# Side-chain swaps in a minibinder against orotate phosphoribosyltransferase

The target is a bacterial orotate phosphoribosyltransferase.

Target sequence: MIGDELQNLKKELLVLLEKEALKKGEFVLSSGKKSSYYLDGRVITLTPEGAFLVASIILELIKGRGVDAVGGPTLGADPIVGAVAALSHIKQIPLKTFIVRKATKEHGTGRQIEGPALPKGSKVILVDDVATTGSSLIEAKKALEKEGIDVKTAVVIVDREEGASRNLADAGLKLESLFTIKDFGL

Starting binder sequence: DDSSSERNENSERGLKKYFDELLEDIKNGKKYKKYSKGVRDIIEELIEKYLKEGDPDAKEFAELIKKQ

Computed backbone of the complex, before any changes:
């Protein structure tokens, strides 16, 4: 039952990602690396259909895990977090959401966690659209831990298999990806 | 037995929508080999499923793939 719904939603999302977010060819990424493809997750997460599919999948994945909140680093996570918040209300799932800002000296509070108050000891899951190295997720984990907030899991739409899983594991985060580059035949 | 169960019916309706969109793409000139293996696997799975259900779109999709 849960597997059927989740698997069908993932099939829909894979088709949508391939149609709208995946570009094949020769690219020079922001890192300077060459790649045979380009994926921009926000082309999907900033659409009604993509936001719905991603939020639906996340809510299915976290069922039964005792999760108090879902959030992630800006900006990749922002559309995902908003969609999760809206859909969790529709489904009557008690869940808070949050965004983790980049560290900056320009903000008066210095606080990086945006959203409703999260009690110390809250169980949270981090989310993001695309993982390359995982550095944004590691920084978000550190910001949450400064507030006494437990985070052991990150969920991403696509793991590009560029080291994120290992880097996150070394930092105490388990990466759960909806897809990897292998799901696109790459 | 008149149940619009959200379990399978909503997600199966969404899958059919994507199946129809993929078929339309092929009819508009998209080459089947241009899809990733993951999407081709989904197409082939859905063709088999919908053929068992008597869906004429599945038959058309299968025939168009063979012609490419």

All structures and outcomes described here are computed predictions, and none has been tested by experiment.

(1) Predicted binding affinity following G38S turns out higher than that of the starting binder. Gly38, in the binder's second helix, only grazes the target's Leu14 and Asp183. Serine adds a small side chain whose hydroxyl forms a hydrogen bond to the backbone of Asp183. This polar link, made with little added bulk, is the likely source of the gain. The mutant becomes the parent sequence, the best design so far and the basis for the next swap.

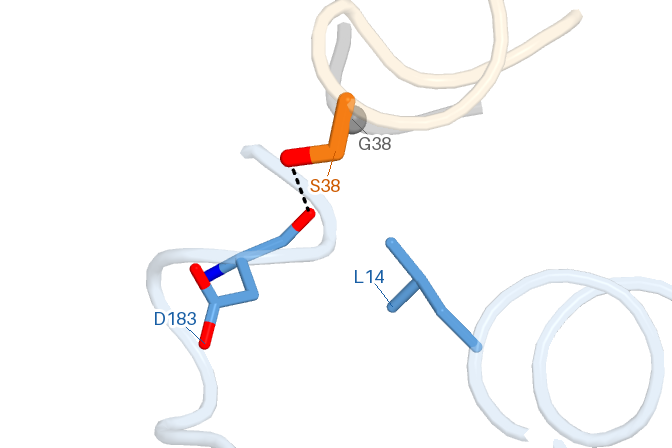
G38S beside target Leu14 and Asp183, with the old residue in gray, the new side chain in orange and target residues in blue. Dashes in these pictures mark polar contacts in a single prediction; the discussion ignores those that don't recur across predictions.

(2) The Y18I mutant is expected to gain affinity for the target. Tyr18, in the binder's first helix, lies against target Glu12, Val15, Leu16 and Glu49 and hydrogen-bonds to Glu49. Isoleucine keeps only the packing with Glu12 and Val15. Elsewhere, binder Val39 reaches target Val15 and binder Arg7 forms a salt bridge with target Glu60, although binder Leu15 leaves target Glu12 and binder Glu21 approaches the like-charged target Glu49. The smaller side chain may let the binder settle better as a whole. Y18I joins G38S in the parent sequence.

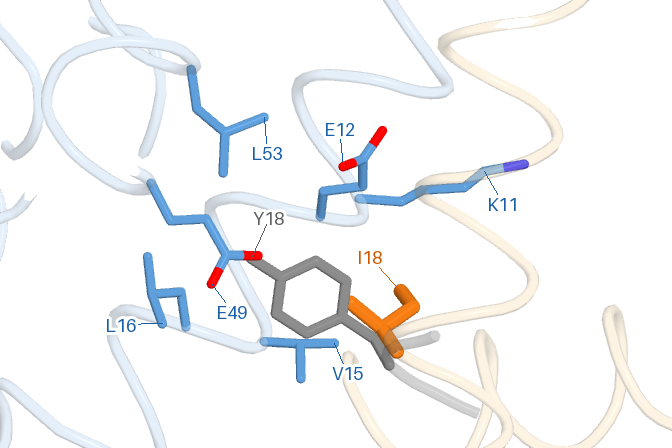
Y18I with target Lys11, Glu12, Val15, Leu16, Glu49 and Leu53.

(3) Following E21D, the modelled complex shows essentially unchanged binding. Glu21, in the binder's first helix, forms a salt bridge with target Lys19 but also sits near the negative charge of target Glu49. The shorter aspartate hardly reaches Lys19 and is clear of Glu49. An attraction and a repulsion disappear together and may roughly cancel. The parent sequence keeps Glu21.

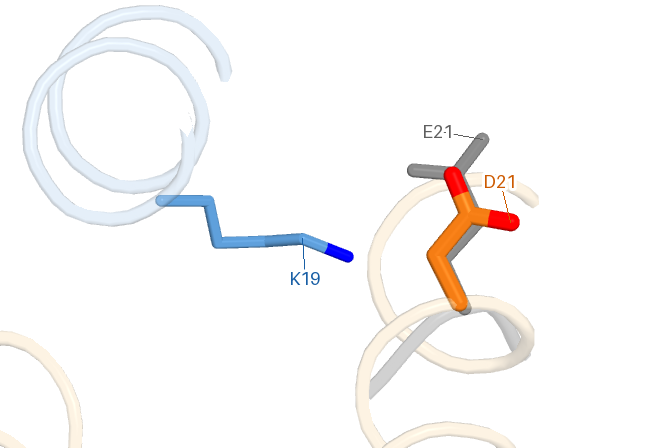
E21D with target Lys19.

(4) L22F is a large loss for predicted binding. Leu22, in the binder's first helix, rests against target Val15, and so does phenylalanine. The salt bridge between binder Arg7 and target Glu60 is lost, but the contacts do not clearly explain so steep a fall. Possibly a broad, rigid ring fits this spot less well than an aliphatic side chain. Leu22 stays.

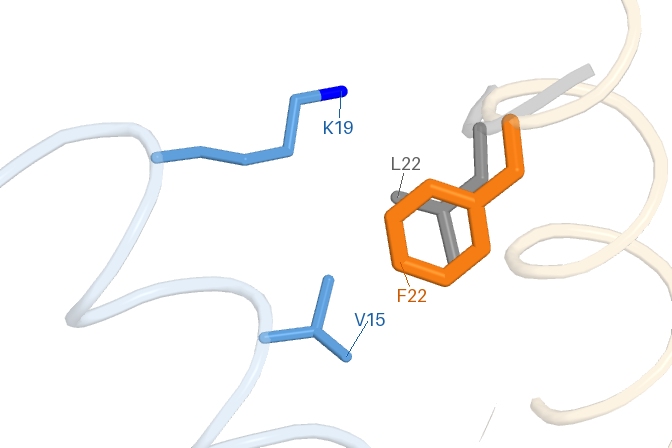
L22F with target Val15 and Lys19.

(5) The S38G mutant's computed affinity sinks below that of the parent sequence. The swap reverses the first one, now with Ile18 in the binder. The hydrogen bond to the backbone of target Asp183 disappears, leaving only glancing contact with that residue and target Leu14. Among other shifts, binder Arg7 loses target Glu60 and binder Ser11 gains a hydrogen bond to target Asn8. Serine is thus favored over glycine in both backgrounds, which supports a role for its hydroxyl, and it is retained.

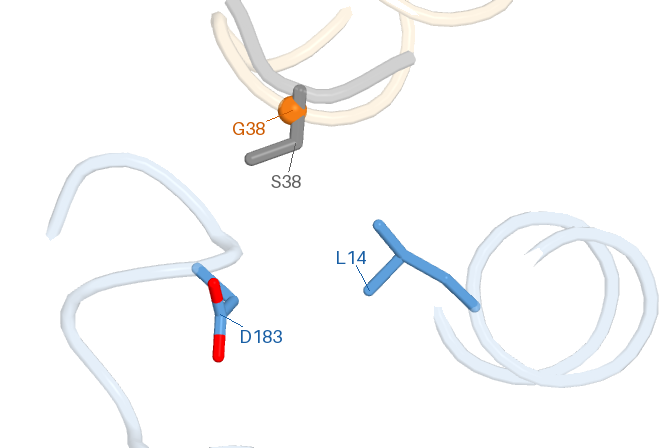
S38G with target Leu14 and Asp183.

(6) Predicted affinity following S36R turns out far lower. Ser36, in a binder loop ahead of the second helix, hydrogen-bonds to target Glu18 through both backbone and side chain and nestles against target Phe184. With arginine the binder cannot be placed reliably, so its new contacts are unknown. A positive charge might seem suited to Glu18, but the long side chain probably cannot reproduce the close geometry of serine. The swap is dropped.

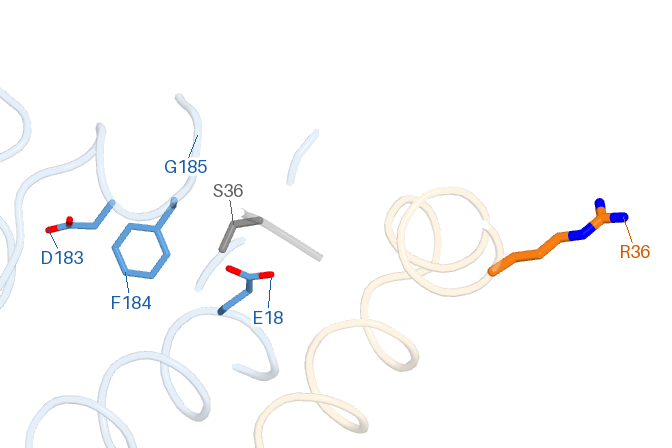
S36R, laid onto the parent's pose, with target Glu18, Asp183, Phe184 and Gly185.

(7) The L22P mutant is predicted to lose affinity for the target. Proline gives up leucine's contact with target Val15 and finds no lasting replacement. Binder Ile42 also leaves Val15, and binder Asp25 loses its salt bridge with target Lys19. New contacts from binder Ser11 to target Asn8 and from binder Ile18 to target Lys11 do not make up the difference. Proline lacks the amide hydrogen that a helix uses, so it may distort the first helix as well as remove packing. Leu22 again stays.

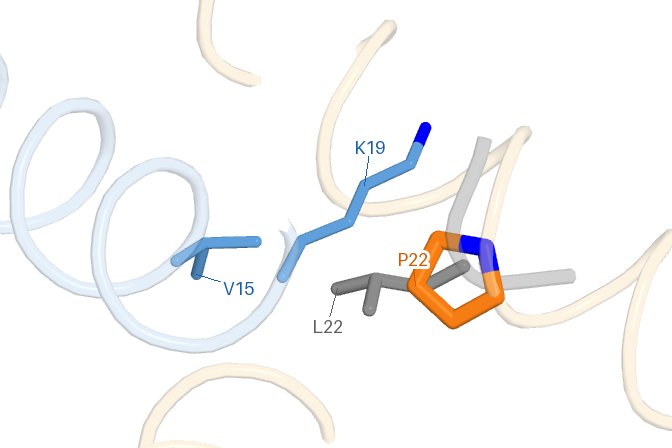
L22P with target Val15 and Lys19.

(8) Following S36Y, the modelled complex shows severely impaired binding. No dependable arrangement emerges to replace the one in which binder Ser36 holds target Glu18 and touches target Phe184. Tyrosine has a hydroxyl too, but carries it at the far end of a ring. Taken with the arginine mutant, this suggests that the loop position needs a small residue that can hydrogen-bond close to the backbone. The parent sequence keeps serine.

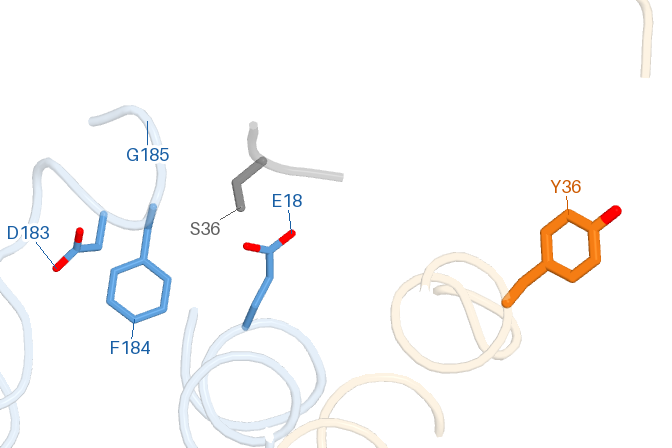
S36Y, laid onto the parent's pose, with target Glu18, Asp183, Phe184 and Gly185.

(9) R7K is binding-neutral in the prediction. Arg7, early in the binder's first helix, leans on target Glu5, pairs with target Glu60 and lies near the like charge of target Lys63. Lysine does all the same things, so either positive side chain appears to serve. Binder Ser11 also gains packing and a hydrogen bond with target Asn8, to no evident benefit. The swap is not carried forward.

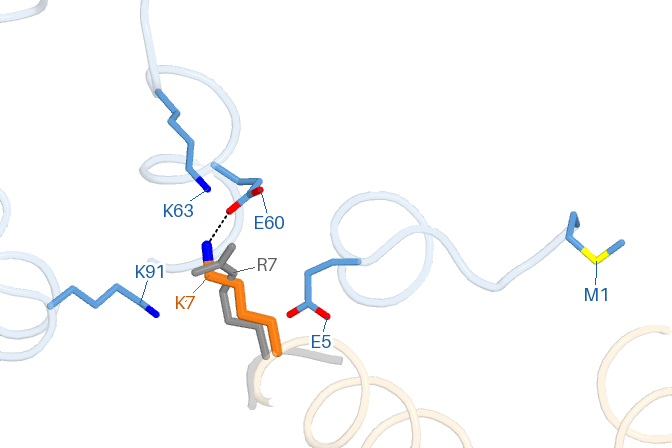
R7K with target Met1, Glu5, Glu60, Lys63 and Lys91.

(10) The E12F mutant's predicted affinity stays roughly level with that of the parent sequence. The binder's own Glu12, in its first helix, only brushes target Asn8, and phenylalanine makes no persistent contact. Binder Arg7 moves away from both target Glu60 and target Lys63, again removing an attraction along with a repulsion. Added hydrophobic surface seems to offer nothing without a partner to bury it against. The parent sequence is unchanged.

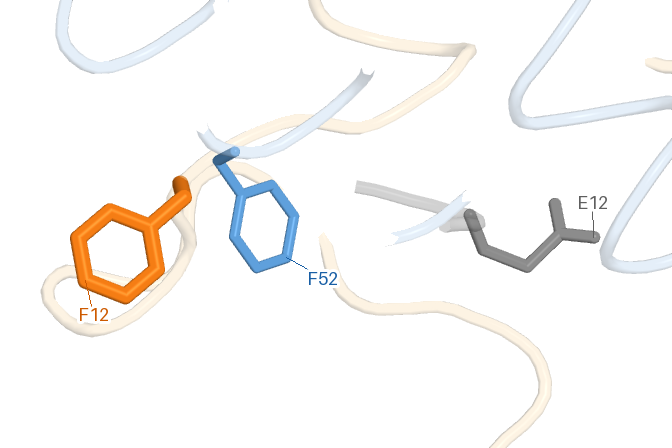
E12F, with the old binder laid onto the new pose and target Phe52 drawn.

(11) Computed affinity following K17R turns out about the same. Lys17, in the binder's first helix, forms a salt bridge with target Glu49. The broader guanidinium group of arginine engages target Glu12 as well, and binder Ser11 hydrogen-bonds to target Asn8. The extra pairing may bring little because charged groups must shed water to meet. Lys17 remains.

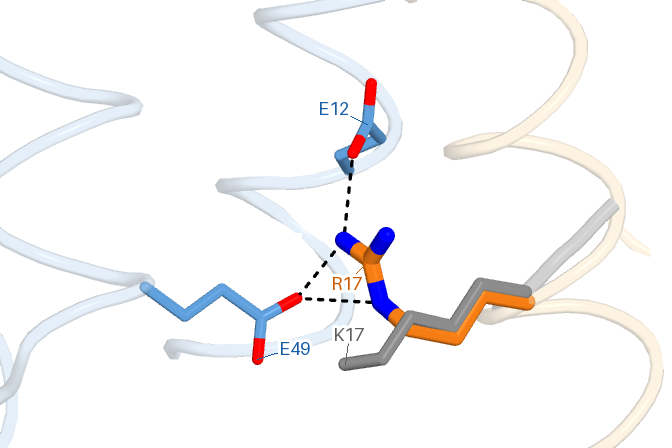
K17R with target Glu12 and Glu49.

(12) The S4N mutant is expected to keep the affinity of the parent sequence. Ser4, near the start of the binder's first helix, touches target Met1, whereas asparagine has no stable partner. A contact between two chain ends, which are often mobile, probably contributes little. The swap is not adopted.

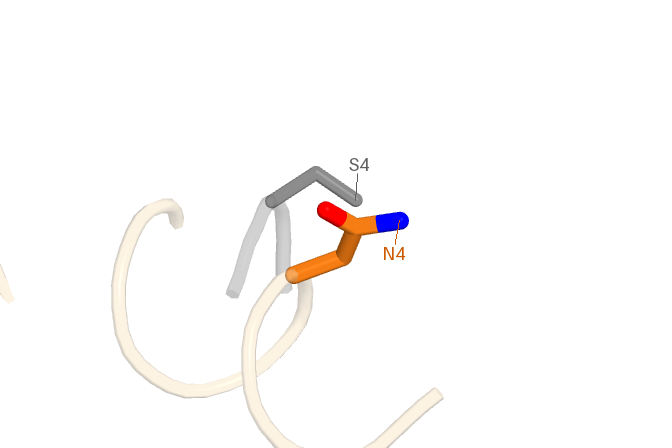
S4N, with the old binder laid onto the new pose and no target residue near enough to draw.

(13) Following V39E, the complex shows greatly weakened binding in the prediction. Val39, in the binder's second helix, sits against target Val15 and Glu18. The mutant yields no trustworthy bound structure, so the cause can only be inferred. Glutamate would put a negative charge beside both a nonpolar side chain and another carboxylate, the very one that binder Ser36 holds. Val39 is kept.

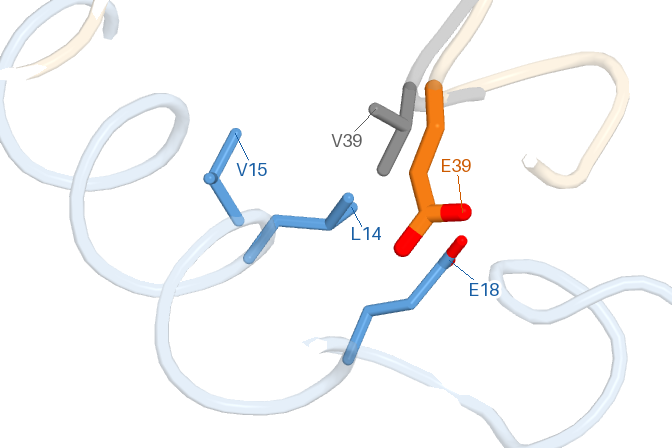
V39E, laid onto the parent's pose, with target Leu14, Val15 and Glu18.

(14) E6Y is predicted to be neutral for binding. Neither glutamate nor tyrosine at this position in the binder's first helix stays in touch with the target. The salt bridge from binder Arg7 to target Glu60 is lost at no apparent cost, which suggests that it is dispensable. The parent sequence stands.

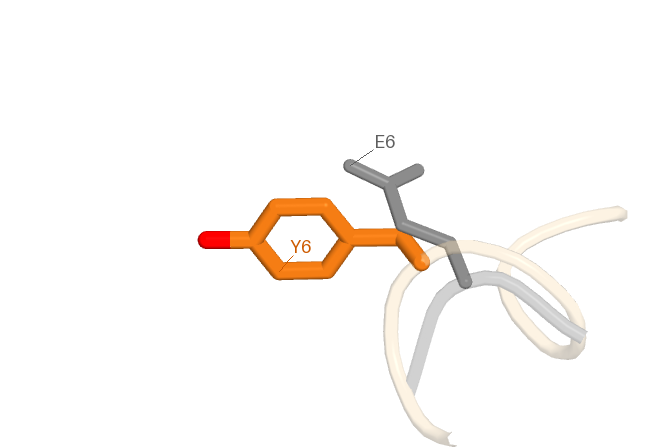
E6Y, with no target residue near enough to draw.

(15) The I42V mutant's modelled affinity stays about level with that of the parent sequence. Ile42, in the binder's second helix, lies against target Lys11 and Val15. Valine, one carbon smaller, keeps only Lys11, while binder Val39 picks up target Leu14. The hydrophobic packing appears to redistribute enough to absorb the trim. Ile42 remains.

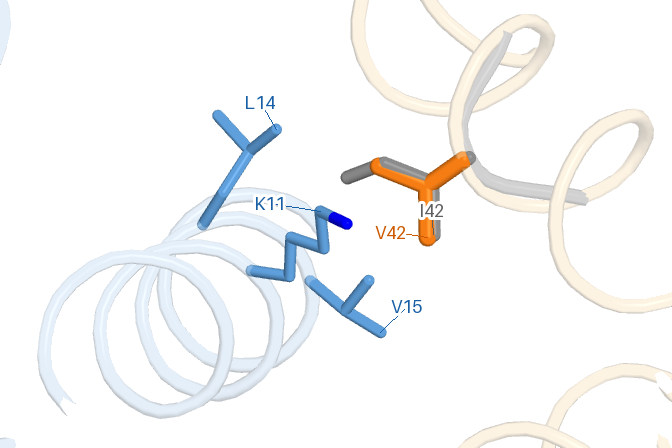
I42V with target Lys11, Leu14 and Val15.

(16) Predicted affinity following V39P turns out far lower. Valine supplies packing against target Val15 and Glu18, and with proline the binder's position on the target becomes uncertain. Proline is uncharged, so repulsion cannot account for both results at position 39. The shared cause may be loss of valine's fit, compounded here by strain in the second helix. The swap is discarded.

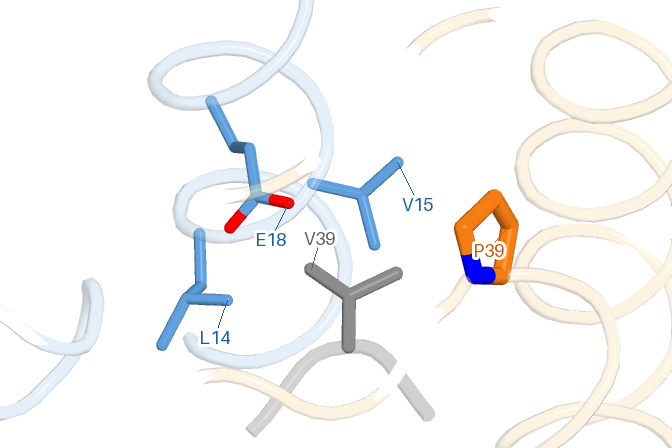
V39P, laid onto the parent's pose, with target Leu14, Val15 and Glu18.

(17) The N8L mutant is expected to roughly match the affinity of the parent sequence. The binder's Asn8, in its first helix, scarcely meets target Met1, whereas leucine settles against target Met1 and Asp4. Binder Ser11 gains packing and a hydrogen bond with the target's Asn8, and binder Arg7 loses target Glu60. These exchanges near the end of the helix seem either minor or mutually offsetting, and the swap is not retained.

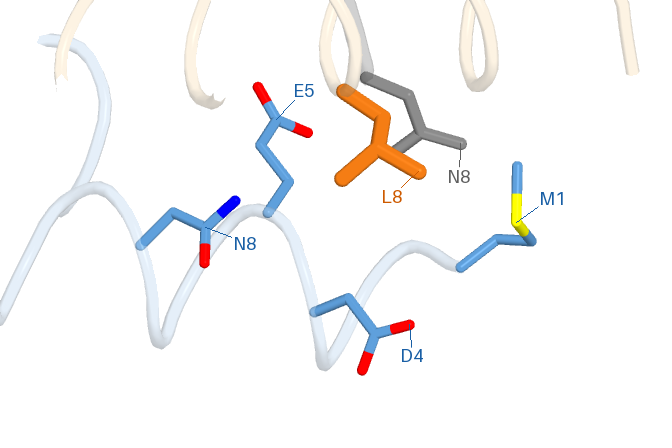
N8L with target Met1, Asp4, Glu5 and Asn8.

The best design overall is G38S+Y18I. It is predicted to bind far better than the starting binder, and its interface is modelled with confidence.

Final binder sequence: DDSSSERNENSERGLKKIFDELLEDIKNGKKYKKYSKSVRDIIEELIEKYLKEGDPDAKEFAELIKKQ

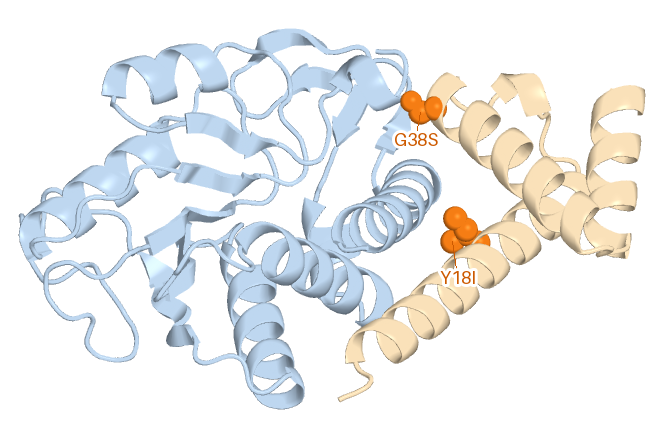
The whole final complex, with the target in pale blue, the binder in pale orange and the side chains changed by G38S+Y18I as orange spheres.

Against this target, the predictions favor aliphatic side chains gathered around target Val15, supplied by binder Ile18, Leu22, Val39 and Ile42. Isoleucine is preferred to tyrosine at position 18, and position 42 tolerates valine. Beside this patch they favor small hydrogen-bonding residues, with binder Ser36 holding target Glu18 and binder Ser38 reaching the backbone of target Asp183.

Complementary charges surround this center in the model: binder Lys17 pairs with target Glu49, binder Glu21 and Asp25 with target Lys19, and binder Glu45 with target Lys11. Charge-preserving swaps at binder positions 7, 17 and 21 make little predicted difference, as do the swaps tried at positions 4, 6, 8 and 12. The changes that the predictions disfavor in the binder are bulky side chains at 36, glycine at 38, phenylalanine at 22, glutamate at 39, and proline at either of the helical positions 22 and 39.